# Designing a minibinder against a dioxygenase ferredoxin subunit

The target is the ferredoxin subunit of bacterial 3-phenylpropionate dioxygenase: MRLCHIDQLPDGASRGFDPHQVGQDTVLVVRQGRRLFAYRDACPHHDTPMAWRKDAYLDGTGQHIVCAAHGAQFDIATGLCTLGPCLGESLTPVPLLIHNNGEVHLAPQHPLETPT

The starting binder has 88 residues: QPPLSPETEAQLQEVVDYLKNDVLQVYFNVEFAGRRVLNIDGEKDDDGGITYRGEFYRDAVKVSAEEAEVSGEELLRLLRRVFRRELQ

The target site includes a strand running from Leu96 to His99, a stretch from Arg34 to Tyr39, and loops around Thr78, Pro93 and Leu112. All structures and binding outcomes here are predictions, with no experimental measurements behind them. Each trial modifies the template, the best design so far. The first template is the starting binder, which has no reliably modelled position on the target.

## The binder's strands and helices

Q: What does F28H/V30E do in binder strand 1?

A: It scores below the template. Two hydrophobic side chains become polar, but neither design docks convincingly, so contacts cannot explain the drop.

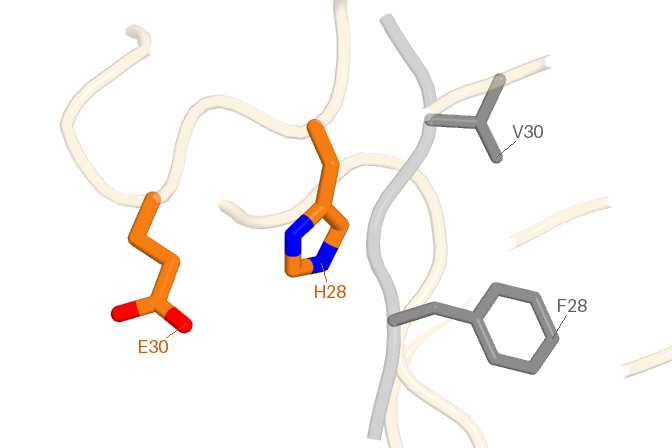
F28H/V30E with the old binder laid onto the new pose, old side chains gray and new ones orange; target residues, blue in close-ups, are too distant to appear here. These views use one predicted model apiece and draw its polar contacts as dashes; the text follows the consensus of the predictions, so the two can differ.

Q: How does Q11E/L24E, in helix 1 and strand 1, fare?

A: It is predicted to bind worse. The binder gains two negative charges, with no dependable pose to show what they meet.

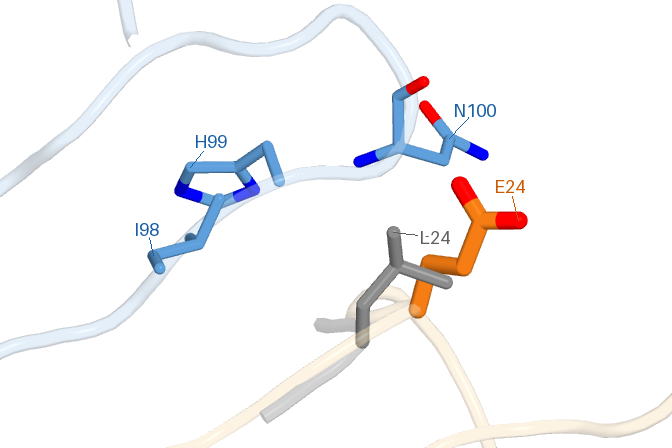
L24E beside target Ile98, His99 and Asn100.

Q: What follows from Q11V/Y18I in helix 1?

A: The design scores about level with the template and is set aside. Both side chains lose their polar groups, and placement remains uncertain.

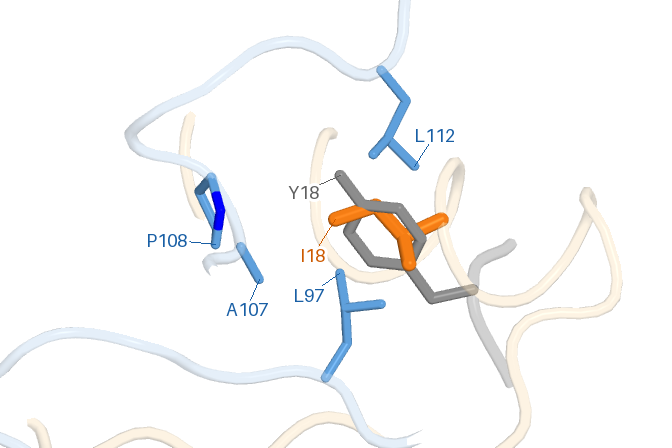
Y18I with target Leu97, Ala107, Pro108 and Leu112.

Q: What about Q11V/E43D, in helix 1 and strand 2?

A: Predicted binding is about the same, so the template stays. A pose does emerge, with binder Val11 against target His110 and Leu112, and binder Asp43 forming a salt bridge to target Arg34. Plausible contacts alone do not guarantee a gain.

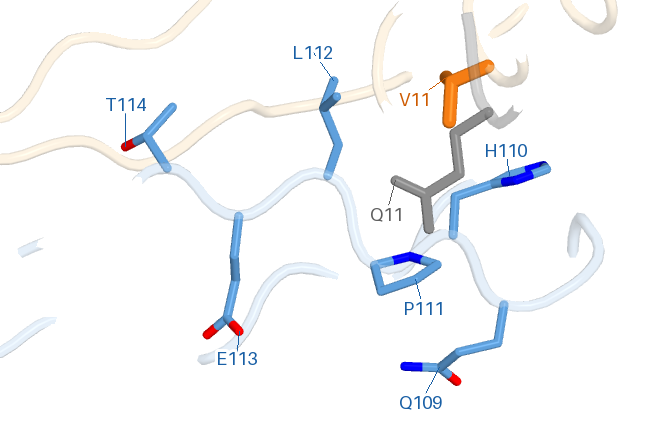
Q11V beside the target segment from Gln109 to Thr114.

Q: How does Q25R/Y57L, in strands 1 and 3, compare?

A: The pair is computed to be unfavorable. It adds a positive charge and removes an aromatic ring, but uncertain docking leaves the cause open.

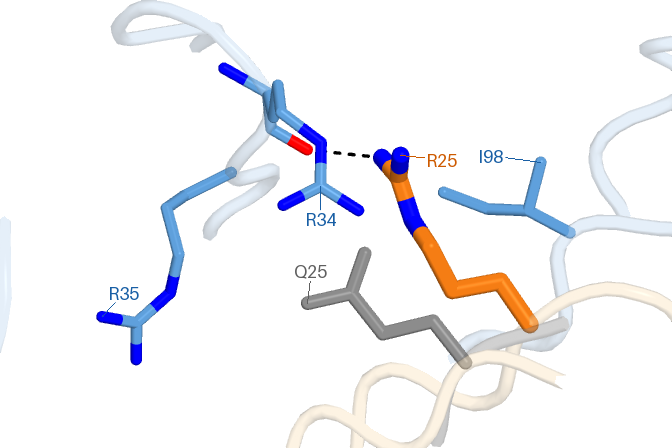
Q25R with target Arg34, Arg35 and Ile98.

Q: What does L24I/Y57N do in the same strands?

A: It scores below the template. One side chain changes its branching and the other becomes a small amide, with no trustworthy contacts to interpret.

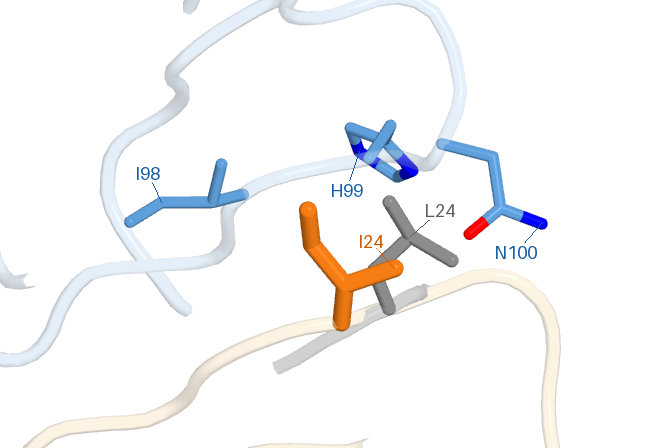
L24I near target Ile98, His99 and Asn100.

Q: What is the effect of V37T/F83M, in strand 2 and helix 2?

A: Predicted binding hardly changes, and neither substitution is kept. Adding a hydroxyl and trading a ring for a flexible chain leave the pose unresolved.

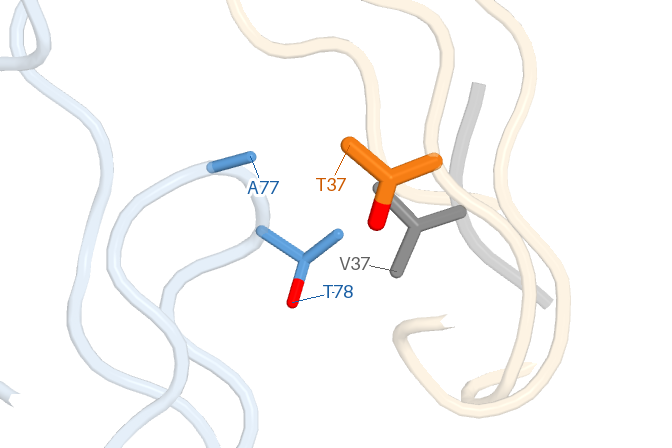
V37T with target Ala77 and Thr78.

Q: What happens with L24E/D41Y, in strands 1 and 2?

A: The design is predicted to bind far better and becomes the template. Binder Glu24 makes a backbone-to-backbone hydrogen bond with target Ile98 and rests against His99 and Asn100. Binder Tyr41 lies against target Arg35, whose long side chain can support a ring. A backbone bond does not require glutamate, and L24E also belongs to the unfavorable Q11E/L24E pair, so neither substitution earns sole credit.

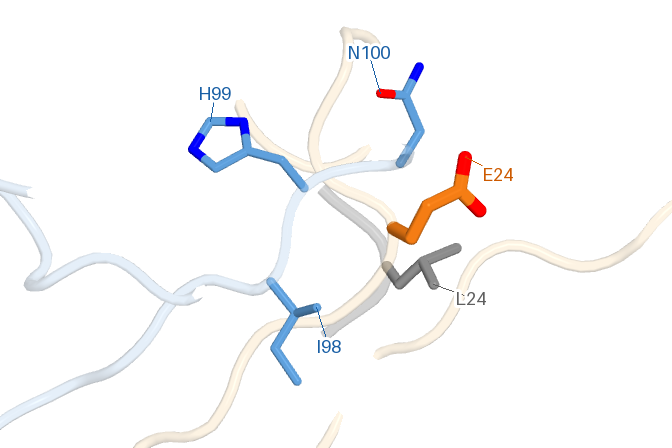
L24E alongside target Ile98, His99 and Asn100.

## The target's Leu97 strand and neighboring loops

Q: How does Y18F/V26F, in helix 1 and strand 1, fare?

A: It scores far below the template. Binder Tyr18 and Val26 both touch target Leu97, and Tyr18 also reaches target Pro108; the variant has no reliable pose. A ring at position 26 may crowd this shared patch, or the lost hydroxyl may matter.

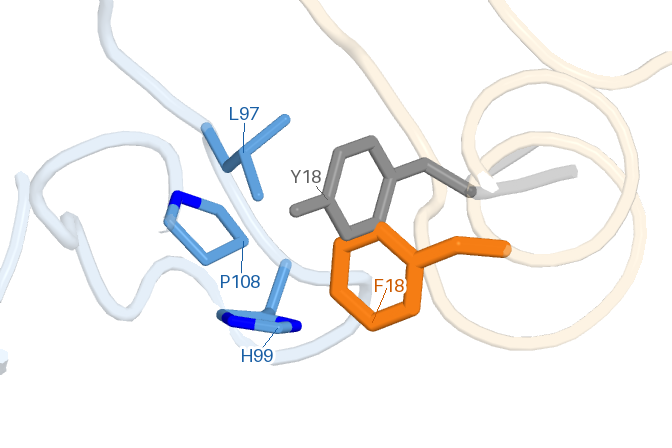
Y18F with target Leu97, His99 and Pro108.

Q: What does N39L/F83V do, in strand 2 and helix 2?

A: The modelled interaction gets much weaker. Binder Asn39 hydrogen-bonds to the backbone of target Ala77, which leucine only grazes. Binder Phe83 covers target Leu112, whereas the shorter valine finds no lasting contact. The pose shifts, and binder Ser5, Thr8 and Gln11 lose hydrogen bonds to the target's Pro111–Glu113 segment. Either substitution could be responsible.

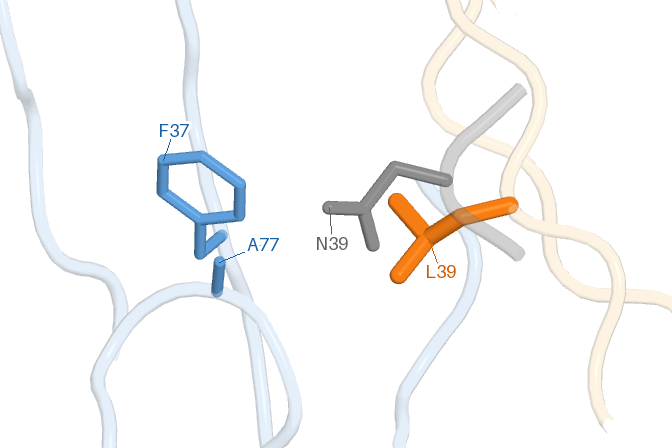
N39L beside target Phe37 and Ala77.

Q: How does E31H/G48D, in strands 1 and 3, compare?

A: It scores far above the template, and both substitutions carry forward. Like the original glutamate, binder His31 hydrogen-bonds to target Ser90. It also bonds to the backbone of target Thr78, contacts Pro93, and uses its own backbone to bond to Thr114. A polar ring plausibly suits this mixed surface, although the substitution is not tested alone. Position 48 has no persistent target contact before or after. Elsewhere, binder Asp22 gains a hydrogen bond to target His99, while helix 1 loses its bonds to target Glu113.

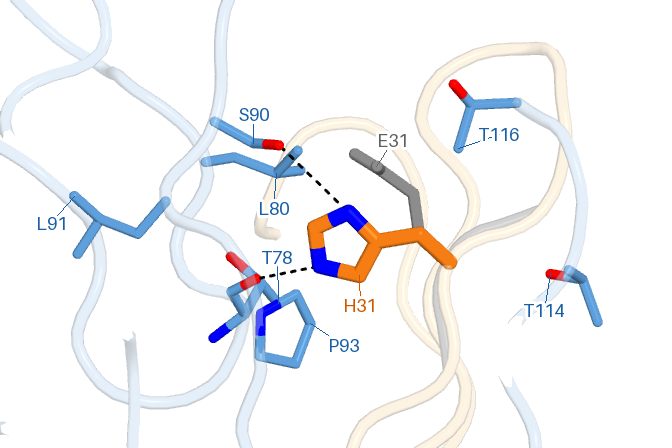
E31H among target Thr78, Leu80, Ser90, Pro93 and Thr114.

Q: What follows from Y27E/N39D, in strands 1 and 2?

A: The design is predicted to bind far more weakly and no longer docks convincingly. In the template, binder Tyr27 touches target Arg35, Leu36 and Ile98, bonds to the Arg34 backbone, and pairs backbones with Leu96. Binder Asn39 bonds to the target Ala77 backbone. Glutamate probably replaces the ring's packing poorly, and aspartate lacks asparagine's hydrogen-bond donor.

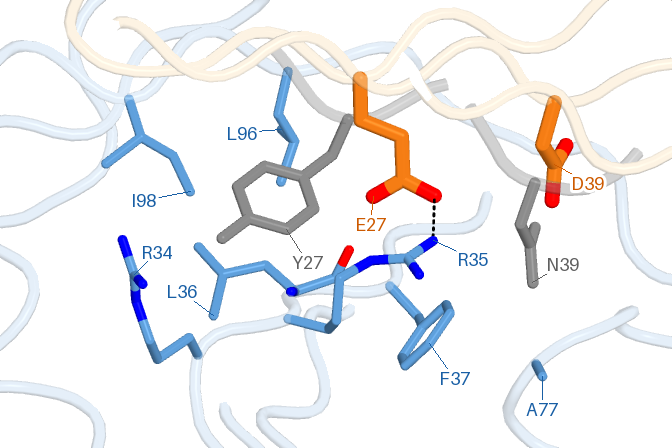
Y27E/N39D with target Arg34 to Phe37, Ala77, Leu96 and Ile98.

## Around target Pro93 and Thr78

Q: What is the effect of A10E/N29P, in helix 1 and strand 1?

A: The pair is computed to be favorable and joins the template. Binder Asn29 touches target Pro93 and hydrogen-bonds to Tyr39 and the Ala77 backbone. Proline gives up those bonds and lies along target Pro93, Val94 and Pro95, suggesting that a compact nonpolar ring suits this stretch. Position 10 makes no stable target contact in either form, though an indirect contribution remains possible.

Other contacts rearrange. Binder Gln11 gains a bond to target His110, and binder Asp22 one to target Asn100. Binder Tyr27 gains target Phe37 but loses its Arg34 bond, while binder Leu12 and Glu24 leave target Leu112 and His99, respectively.

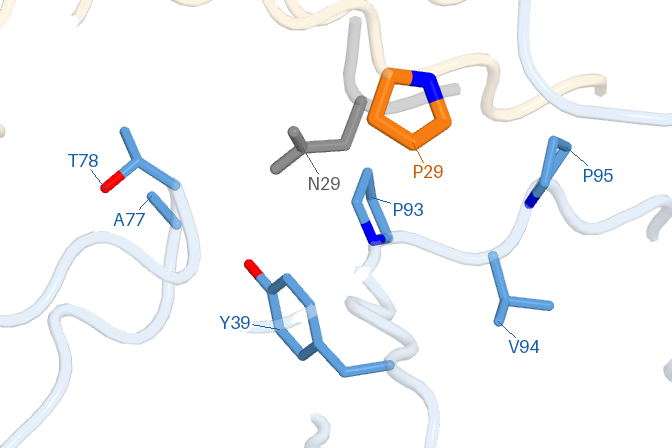
N29P with target Tyr39, Ala77, Thr78 and Pro93 to Pro95.

Q: What happens with D22H/P29W, in a loop and strand 1?

A: Predicted binding is far worse. Binder Asp22 has backbone hydrogen bonds to target Asn100, and binder Pro29 fits along target Pro93 to Pro95, but the variant cannot be placed reliably. Tryptophan may be too bulky, or histidine may disturb the loop.

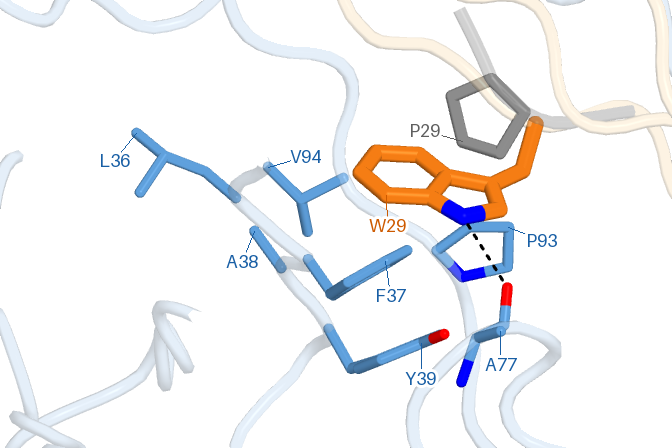
P29W near target Leu36 to Tyr39, Ala77, Pro93 and Val94.

Q: How does H31S/E43Q, in strands 1 and 2, fare?

A: It scores about the same, and the template stays. Binder Ser31 loses histidine's bonds to target Thr78 and Ser90 and only brushes Pro93. Binder Gln43 loses the salt bridge to target Arg34. New contacts may compensate: binder Glu55 forms a salt bridge with target Arg35, and the binder's own Arg35 takes over from its Val37 against target Leu80.

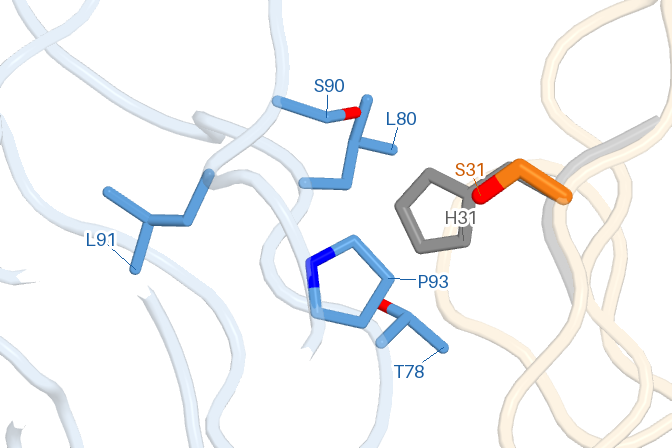
H31S with target Thr78, Leu80, Ser90, Leu91 and Pro93.

Q: What about Y27S/H31S, both in strand 1?

A: The modelled interaction gets weaker. Binder Ser27 retains the backbone bond to target Leu96 but loses tyrosine's packing against Phe37 and Leu96. Binder Ser31 replaces histidine's contacts with a backbone bond to target Thr114. Binder Asp22 also loses a bond to target Asn100, and binder Val37 leaves target Leu80. Since H31S is tolerated alongside E43Q, the missing tyrosine ring is the likelier cause.

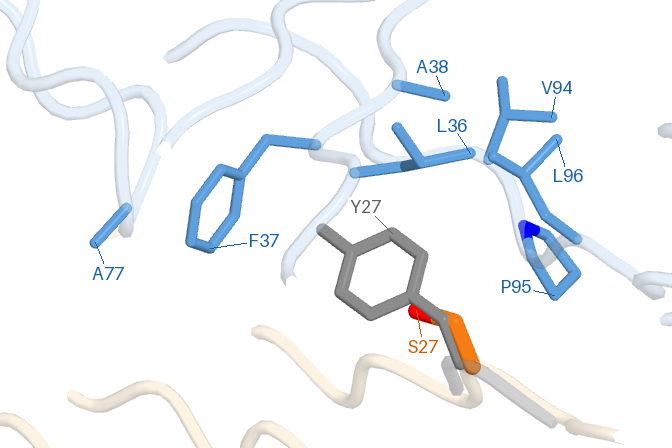
Y27S with target Leu36 to Ala38, Ala77 and Val94 to Leu96.

Q: What does Y57L/L87I do, in strand 3 and helix 2?

A: It scores far below the template. Binder Tyr57 spans target Ala77 and Thr78, while leucine reaches only Thr78. Binder Leu87 rests on target Thr114 and Pro115, which isoleucine fails to hold. Again, binder Asp22 loses a bond to target Asn100 and binder Val37 leaves target Leu80. Reach and shape appear to matter, but the two effects cannot be separated.

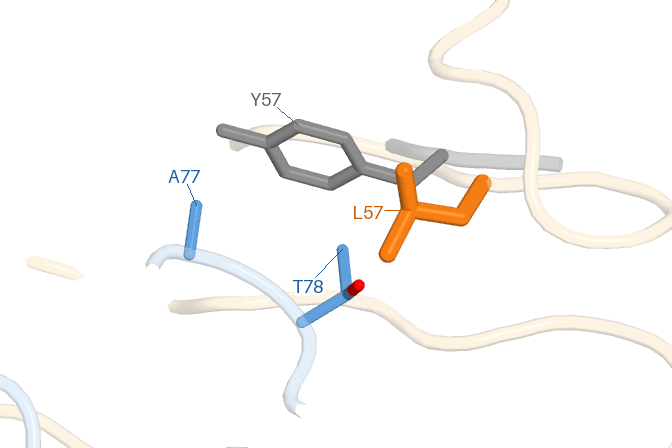
Y57L beside target Ala77 and Thr78.

## The whole interface

The best design carries A10E/L24E/N29P/E31H/D41Y/G48D and is predicted to bind far better than the start: QPPLSPETEEQLQEVVDYLKNDVEQVYFPVHFAGRRVLNIYGEKDDDDGITYRGEFYRDAVKVSAEEAEVSGEELLRLLRRVFRRELQ

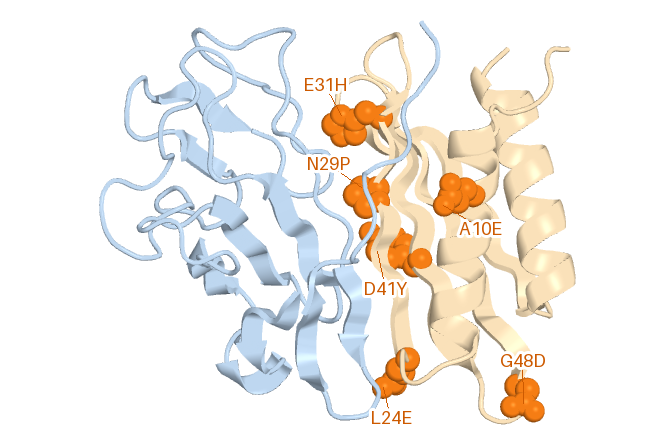
The final complex, with the target pale blue, the binder pale orange and side chains that differ from the start as orange spheres.

The predictions favor a binder whose backbone, at positions 22, 24, 25 and 27, pairs with target Asn100, Ile98 and Leu96. Fitted side chains flank this pairing: an aromatic at 27 against target Phe37, Tyr18 and a small Val26 against target Leu97, and a compact Pro29 along target Pro93 to Pro95.

Farther out, the favored design offers an amide at 39 to the target Ala77 backbone, and tyrosines at 41 and 57 to target Arg35 and the Thr78 loop. Hydrophobic binder Phe28, Val30 and Phe83 gather around target Leu112, while binder Leu87 meets target Pro115. Histidine at 31 suits the target's Ser90 region, though it appears replaceable.

The predictions disfavor acids at 27 and 39, bulky rings at 26 and 29, and trimming or reshaping the side chains at 27, 57, 83 and 87. Each of these cautions rests on paired substitutions.